Student: A tryptophan on a helix stands out at this site on a thiol-disulfide oxidoreductase from Actinomycetes. The target sequence is: MRRGLMLNDGDCGFCMRTAALVPRLGVDIDASTIQEVDLAALGVDADRAQVEMPYVHPDGRVDYGHRAFAAILATGPLPWRAVSRVMTSRAVDPLARRAYHWVAANREKLPGGTPSCALPPAAG

The starting minibinder is: GMDEALEEMADIAEEAGDPELAELFRDWAEFFREQLPEILSDLPGRVFVAFLLTFQFHVLARNVSKNAKSPRLRRRFRRLRRRFRRELRRLLQ

The two are predicted to dock like this:
Amino acid sequence: MRRGLMLNDGDCGFCMRTAALVPRLGVDIDASTIQEVDLAALGVDADRAQVEMPYVHPDGRVDYGHRAFAAILATGPLPWRAVSRVMTSRAVDPLARRAYHWVAANREKLPGGTPSCALPPAAG
Amino acid sequence: GMDEALEEMADIAEEAGDPELAELFRDWAEFFREQLPEILSDLPGRVFVAFLLTFQFHVLARNVSKNAKSPRLRRRFRRLRRRFRRELRRLLQ
């Protein structure tokens, strides 16, 4: 594959809305959802993909969670490459990992969240 | 508070021709009005939300830089940026 592939959760409204903004950063990636692809064929661990967003590198390596986001930023302009280095630095990495686990626990409550059980049903 | 800053971000996004981003900021404003005490009680959550809002604010800043022709809108955006920084500091306390 020519460009890395970001795989967000298509059943998560927050994830979809956030993923839609990622190309606007100037990064060089393609996007799809974990529901639309064959995860096993891509080498993606399906259990991890449920809690941490995967990124499949052009060479086939897979990163998850905050490291996936850092890898995506590394494809972009210099300022985002610097942010990528900070996110994976020894001092910041543990907090970034904990922040990402917080997201996994709360993503249905974040803006745009579905499934409907956690939010009032849409009227229209 | 942060909800008011986010509503102003939405207004600026609308004026800059970005209704999808405007809707996102309005939903964040609603989030802060309704869910702040329950799920932002711990630091990792506050850090994530602060980072994500900074990221989304950067997207708005690029749009304003490219599309806002009015000196009035640019001044309004600079005031908003200062307000947003203040609210981020409060969130991360």

What surrounds that tryptophan?

Tutor: The target's W102 belongs to a largely hydrophobic surface that includes F14, L21, F69 and W80, along with charged R17, R24 and K109. The binder meets it mainly through helices 2 and 3. All structures and outcomes here are computational predictions, and real binding may differ.

Student: What does W28F/Q35W/I39D do to the binder?

Tutor: It is expected to reduce affinity sharply, leaving no reliable pose. In helix 2, W28 rests on target P111, Q35 grazes K109, and I39 lies against W102 and K109. Aspartate probably suits that tryptophan poorly, but any of these changes could be responsible.

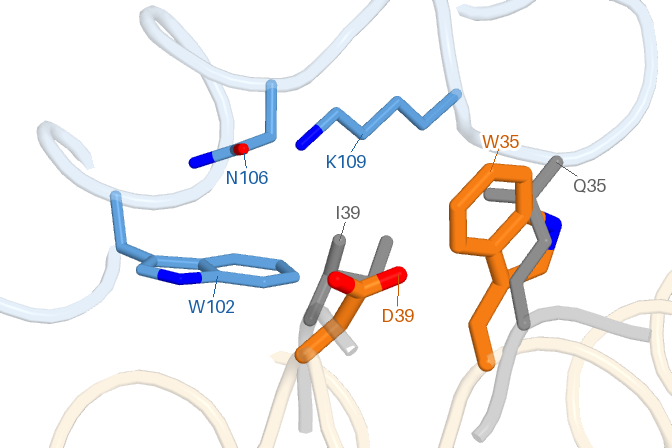
I39D and Q35W near target W102, N106 and K109, with old side chains gray, new ones orange and target residues blue. The close-ups each come from a single predicted structure, whose polar contacts are dashed; the text follows the consensus of the predictions, so the two can differ.

Student: And L21K/F51N/L52K?

Tutor: Predicted binding is greatly reduced, with no dependable placement. Binder L21 meets the target's own L21, while F51 and L52 in helix 3 cover target F69, V83 and F14. Burying polar replacements there would likely cost hydration without supplying partners.

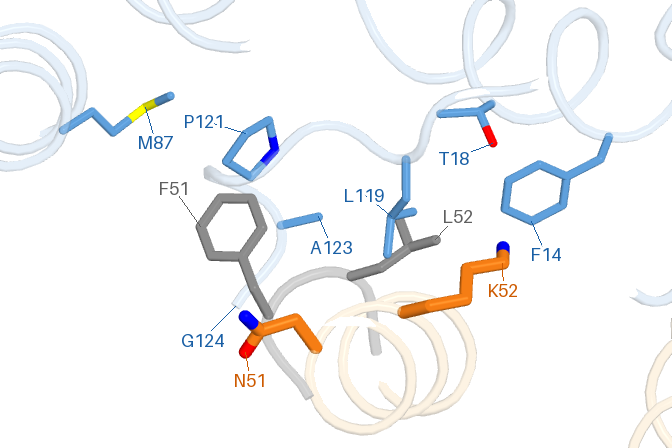
F51N and L52K, with target residues including F14, T18 and M87.

Student: What about L52Y alone?

Tutor: Predicted binding is improved. Tyrosine keeps leucine's contact with target F14, adds packing against T18 and hydrogen-bonds to it, plausibly because it offers both a ring and a hydroxyl. Elsewhere, binder H58 gains a hydrogen bond to target W80, and Q56 leaves target L21. This becomes the baseline.

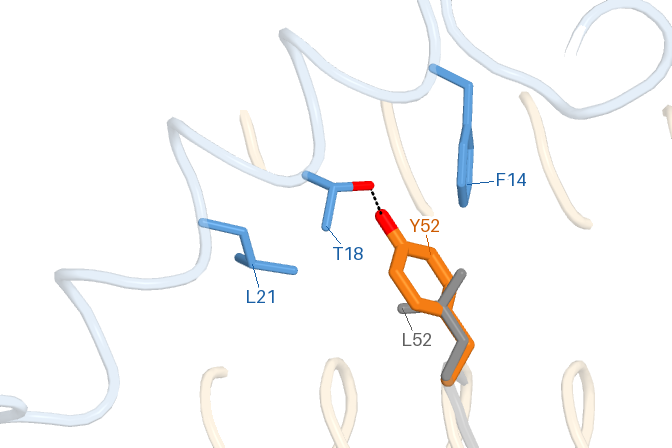
L52Y beside target F14, T18 and L21.

Student: How does H58Y fare?

Tutor: The predicted effect is strongly negative. In helix 3, H58 packs against target W80 and hydrogen-bonds to it. Tyrosine yields no trustworthy pose, perhaps because its larger ring does not fit.

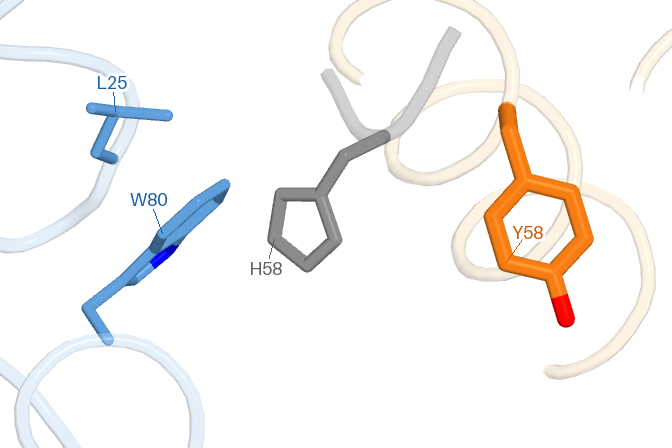
H58Y overlaid on the earlier pose, near target L25 and W80.

Student: What happens with F48K?

Tutor: This change is expected to reduce affinity severely. F48, in helix 3, nestles among target F14, W102 and V103. With lysine the complex is no longer confidently modelled, suggesting that this hydrophobic pocket rejects a charge or needs the ring.

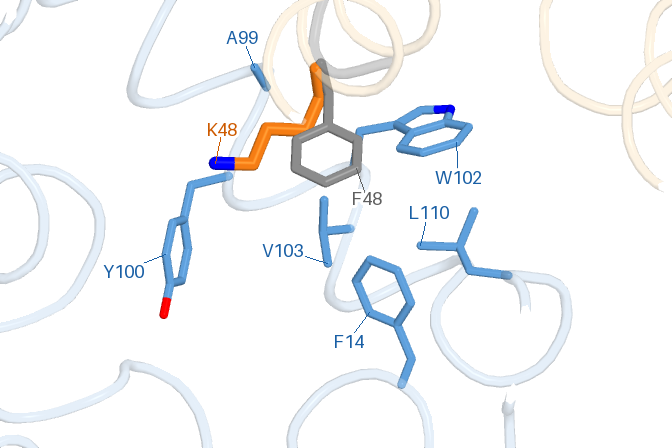
F48K among target residues including F14, W102 and V103.

Student: And H58S?

Tutor: Predicted binding is essentially unchanged, so the baseline stays. Serine still touches target W80 but loses the hydrogen bond. That bond seems dispensable, making size the likelier problem with tyrosine.

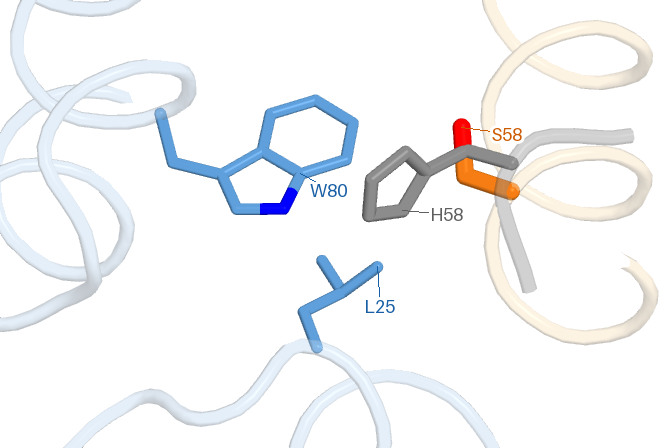
H58S beside target L25 and W80.

Student: What comes of L24G/I39V/F51L?

Tutor: The predicted effect is neutral, and the changes are not kept. Glycine retains little of L24's contact with target R17, valine holds W102 but loses K109, and leucine lets go of F69 and V83. New contacts may compensate, including binder P44 against target L95 and A99.

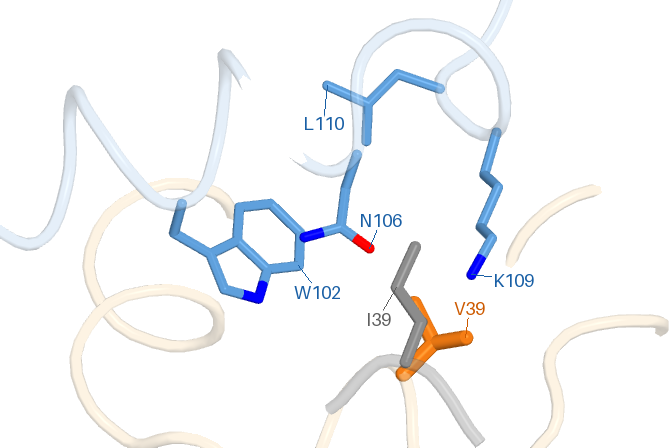
I39V near target W102, N106, K109 and L110.

Student: Does E23R make a difference?

Tutor: Predicted binding is about the same. Both side chains only brush target R17 from helix 2, which may be why reversing the charge matters little. The baseline keeps E23.

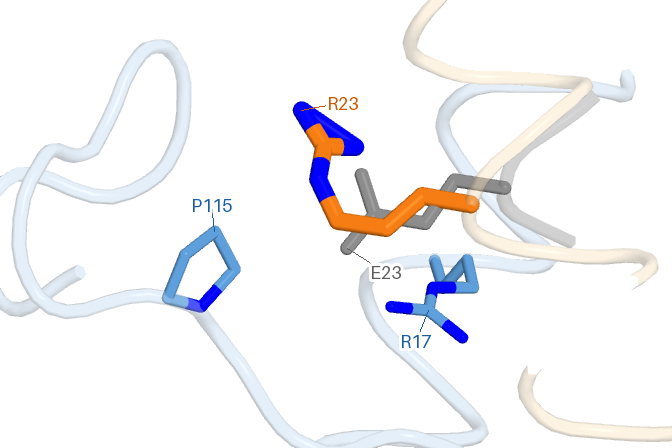
E23R near target R17 and P115.

Student: How about L24D/F55M/H58Y?

Tutor: Predicted binding is drastically reduced, and the pose is uncertain. The baseline has L24 against target R17, and F55 of helix 3 among L21, V22, L25, F69 and W80. H58Y alone causes a similar loss, so we learn little about its companions.

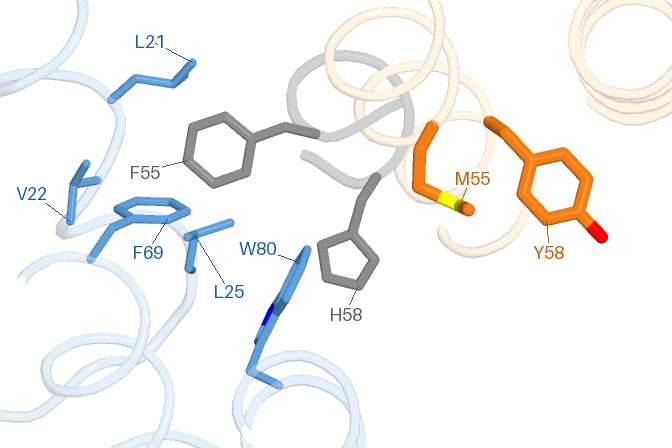
F55M and H58Y overlaid on the earlier pose, near target L21, V22, L25, F69 and W80.

Student: And L24D/F51M?

Tutor: This pair is expected to enhance affinity, and becomes the baseline. Where leucine only leans on target R17, aspartate forms a salt bridge. Methionine gives up F69 and hardly reaches V83. Binder P44 and Q56 gain packing, while H58 loses its hydrogen bond. The charge pairing is an appealing explanation, though neither change is isolated.

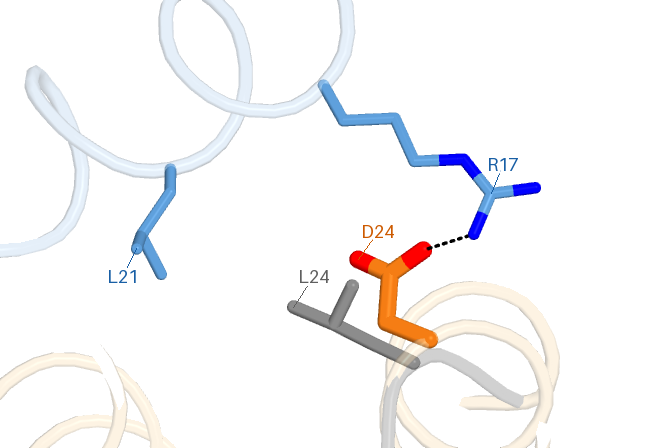
L24D beside target R17 and L21.

Student: What does F32M do?

Tutor: It leaves predicted binding unchanged and is not adopted. Neither residue at this helix 2 position keeps steady contact with the target, although binder P44 slips off target L95.

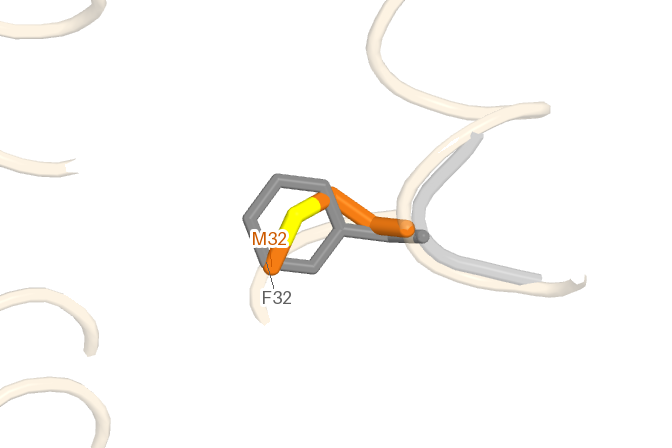
F32M, with no target residue close enough to draw.

Student: What about M51F/H58Y?

Tutor: The predicted effect is very negative, with no credible pose. M51 lightly touches target V83, and H58 lies against W80. Restoring phenylalanine evidently does not make the tyrosine tolerable.

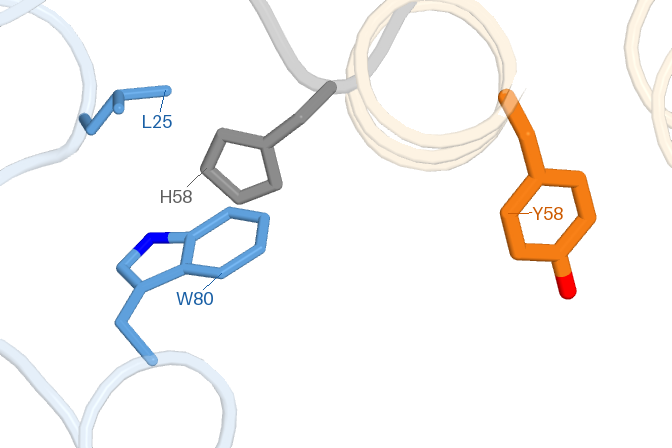
H58Y overlaid on the earlier pose, beside target L25 and W80.

Student: And I39M/G45S/F55M?

Tutor: Predicted binding is improved, giving a new baseline. M39 lacks isoleucine's backbone hydrogen bond to target W102, but keeps packing against W102 and K109 and reaches N106. In helix 3, S45 settles against W102, which glycine scarcely touches. M55 trades target L73 for L21, keeping L25, F69 and W80. Binder N63 also gains a hydrogen bond to target R24, and M51 sits closer against V83. Flexible methionines may follow this surface better, but the credit belongs to the set.

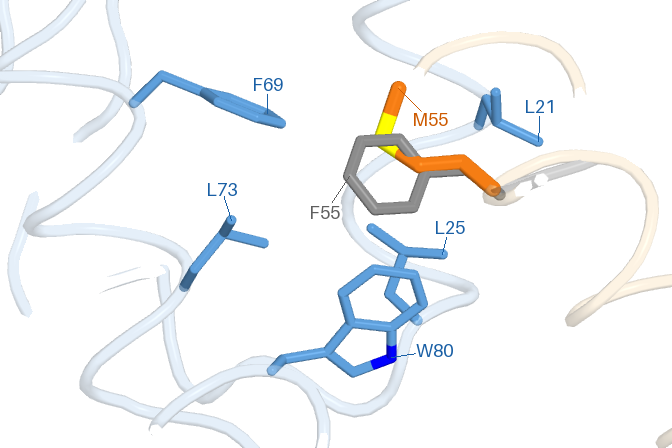
F55M among target L21, L25, F69, L73 and W80.

Student: How does Q35D/H58Y turn out?

Tutor: It is expected to reduce affinity greatly, and the binder finds no convincing position. Q35 has no lasting target contact to lose, so tyrosine beside target W80 is the likelier cause.

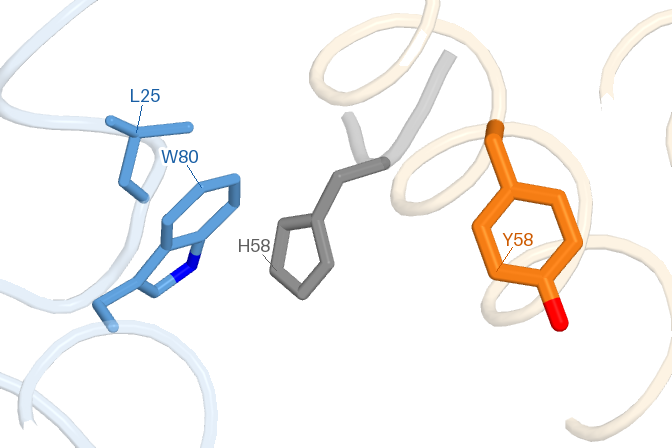
H58Y overlaid on the earlier pose, with target L25 and W80.

Student: What about D27E/W28F?

Tutor: The predicted effect is strongly negative. Yet in helix 2, glutamate preserves the salt bridge to target R17, and phenylalanine still meets P111. Binder N63 loses its hydrogen bond to target R24, but the contacts do not explain so large a drop.

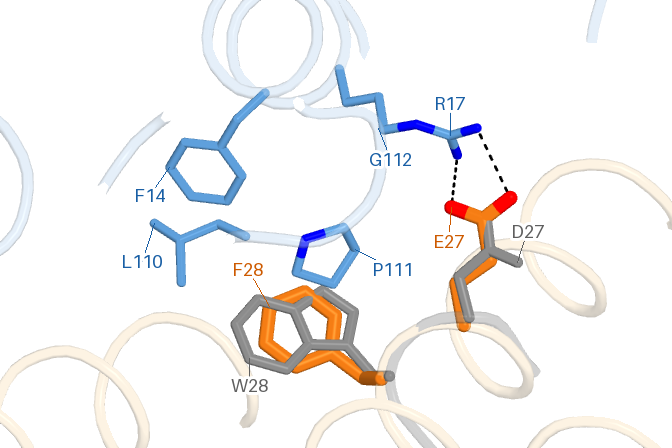
D27E and W28F near target residues including R17, L110 and P111.

Student: And E23Q/H58Y?

Tutor: Predicted binding is much reduced, without a reliable pose. In this baseline E23 forms a salt bridge with target R17, which neutral glutamine cannot do. Still, replacing the histidine at W80 with tyrosine could account for the whole loss.

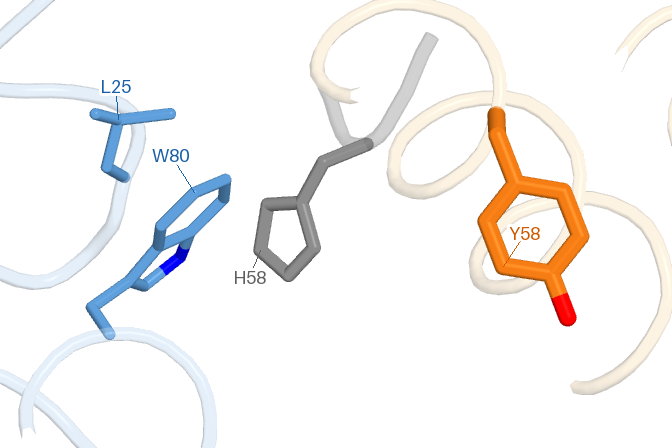
H58Y overlaid on the earlier pose, next to target L25 and W80.

Student: What happens with Q56E/H58Y?

Tutor: The pair is expected to reduce affinity steeply, and placement is again uncertain. Q56 in helix 3 touches target L21, an unpromising neighbor for a charge, but H58Y masks whatever glutamate does.

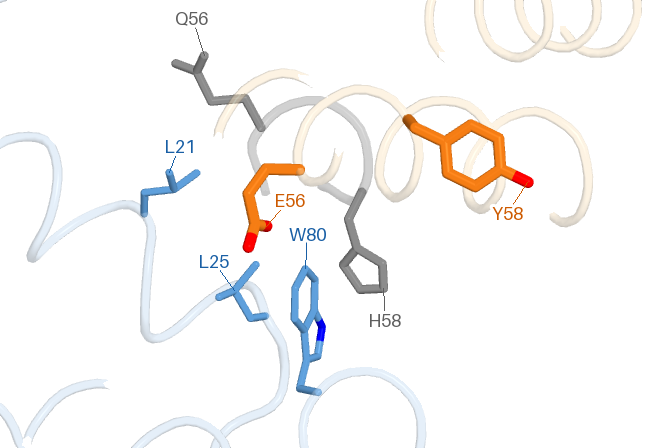
Q56E and H58Y overlaid on the earlier pose, near target L21, L25 and W80.

Student: And M51F/H58Y/N63D?

Tutor: The predicted effect is heavily negative, with no secure pose. In the baseline, M51 touches target W80 and V83, H58 meets W80, and N63 hydrogen-bonds to R24. Aspartate could in principle pair with that arginine, but it cannot be judged alongside H58Y.

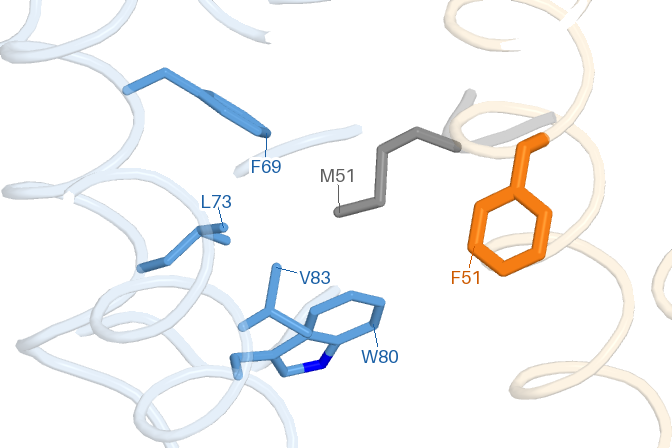
M51F overlaid on the earlier pose, near target F69, L73, W80 and V83.

Student: Which design is best overall?

Tutor: The one carrying L24D/I39M/G45S/F51M/L52Y/F55M. Its interface is confidently modelled, and predicted binding is greatly improved over the start. Its sequence is: GMDEALEEMADIAEEAGDPELAEDFRDWAEFFREQLPEMLSDLPSRVFVAMYLTMQFHVLARNVSKNAKSPRLRRRFRRLRRRFRRELRRLLQ

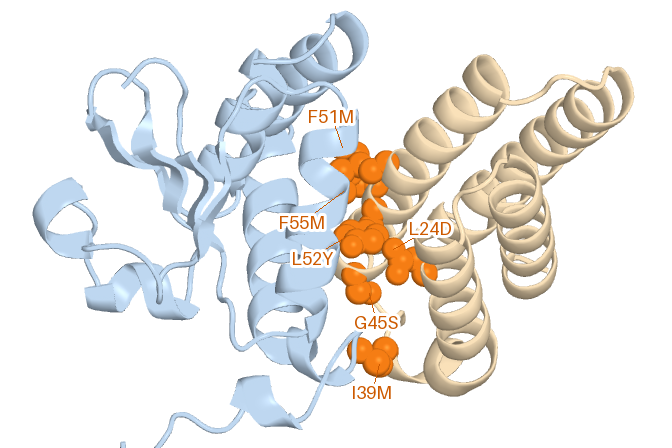
The final complex, with the target pale blue, the binder pale orange and side chains that differ from the start as orange spheres.

Student: So what does this target want from a binder?

Tutor: The predictions favor a hydrophobic center with polar partners around it. Binder F48 fills the pocket of target F14, W102 and V103, and Y52 combines packing against F14 with a hydrogen bond to T18, the only gain traced to a single change. Methionines at binder positions 39, 51 and 55, with serine at 45, suit the surfaces around target W102 and W80, though their support comes from combinations. Acidic binder residues at 23, 24 and 27 pair with target R17, while D18 and N63 engage target R24.

The predictions also favor keeping binder D27 and W28 together, and histidine or serine at 58. They argue against tyrosine at 58, lysine at 48 and, less certainly, charged or strongly polar replacements at 21, 39, 51 and 52.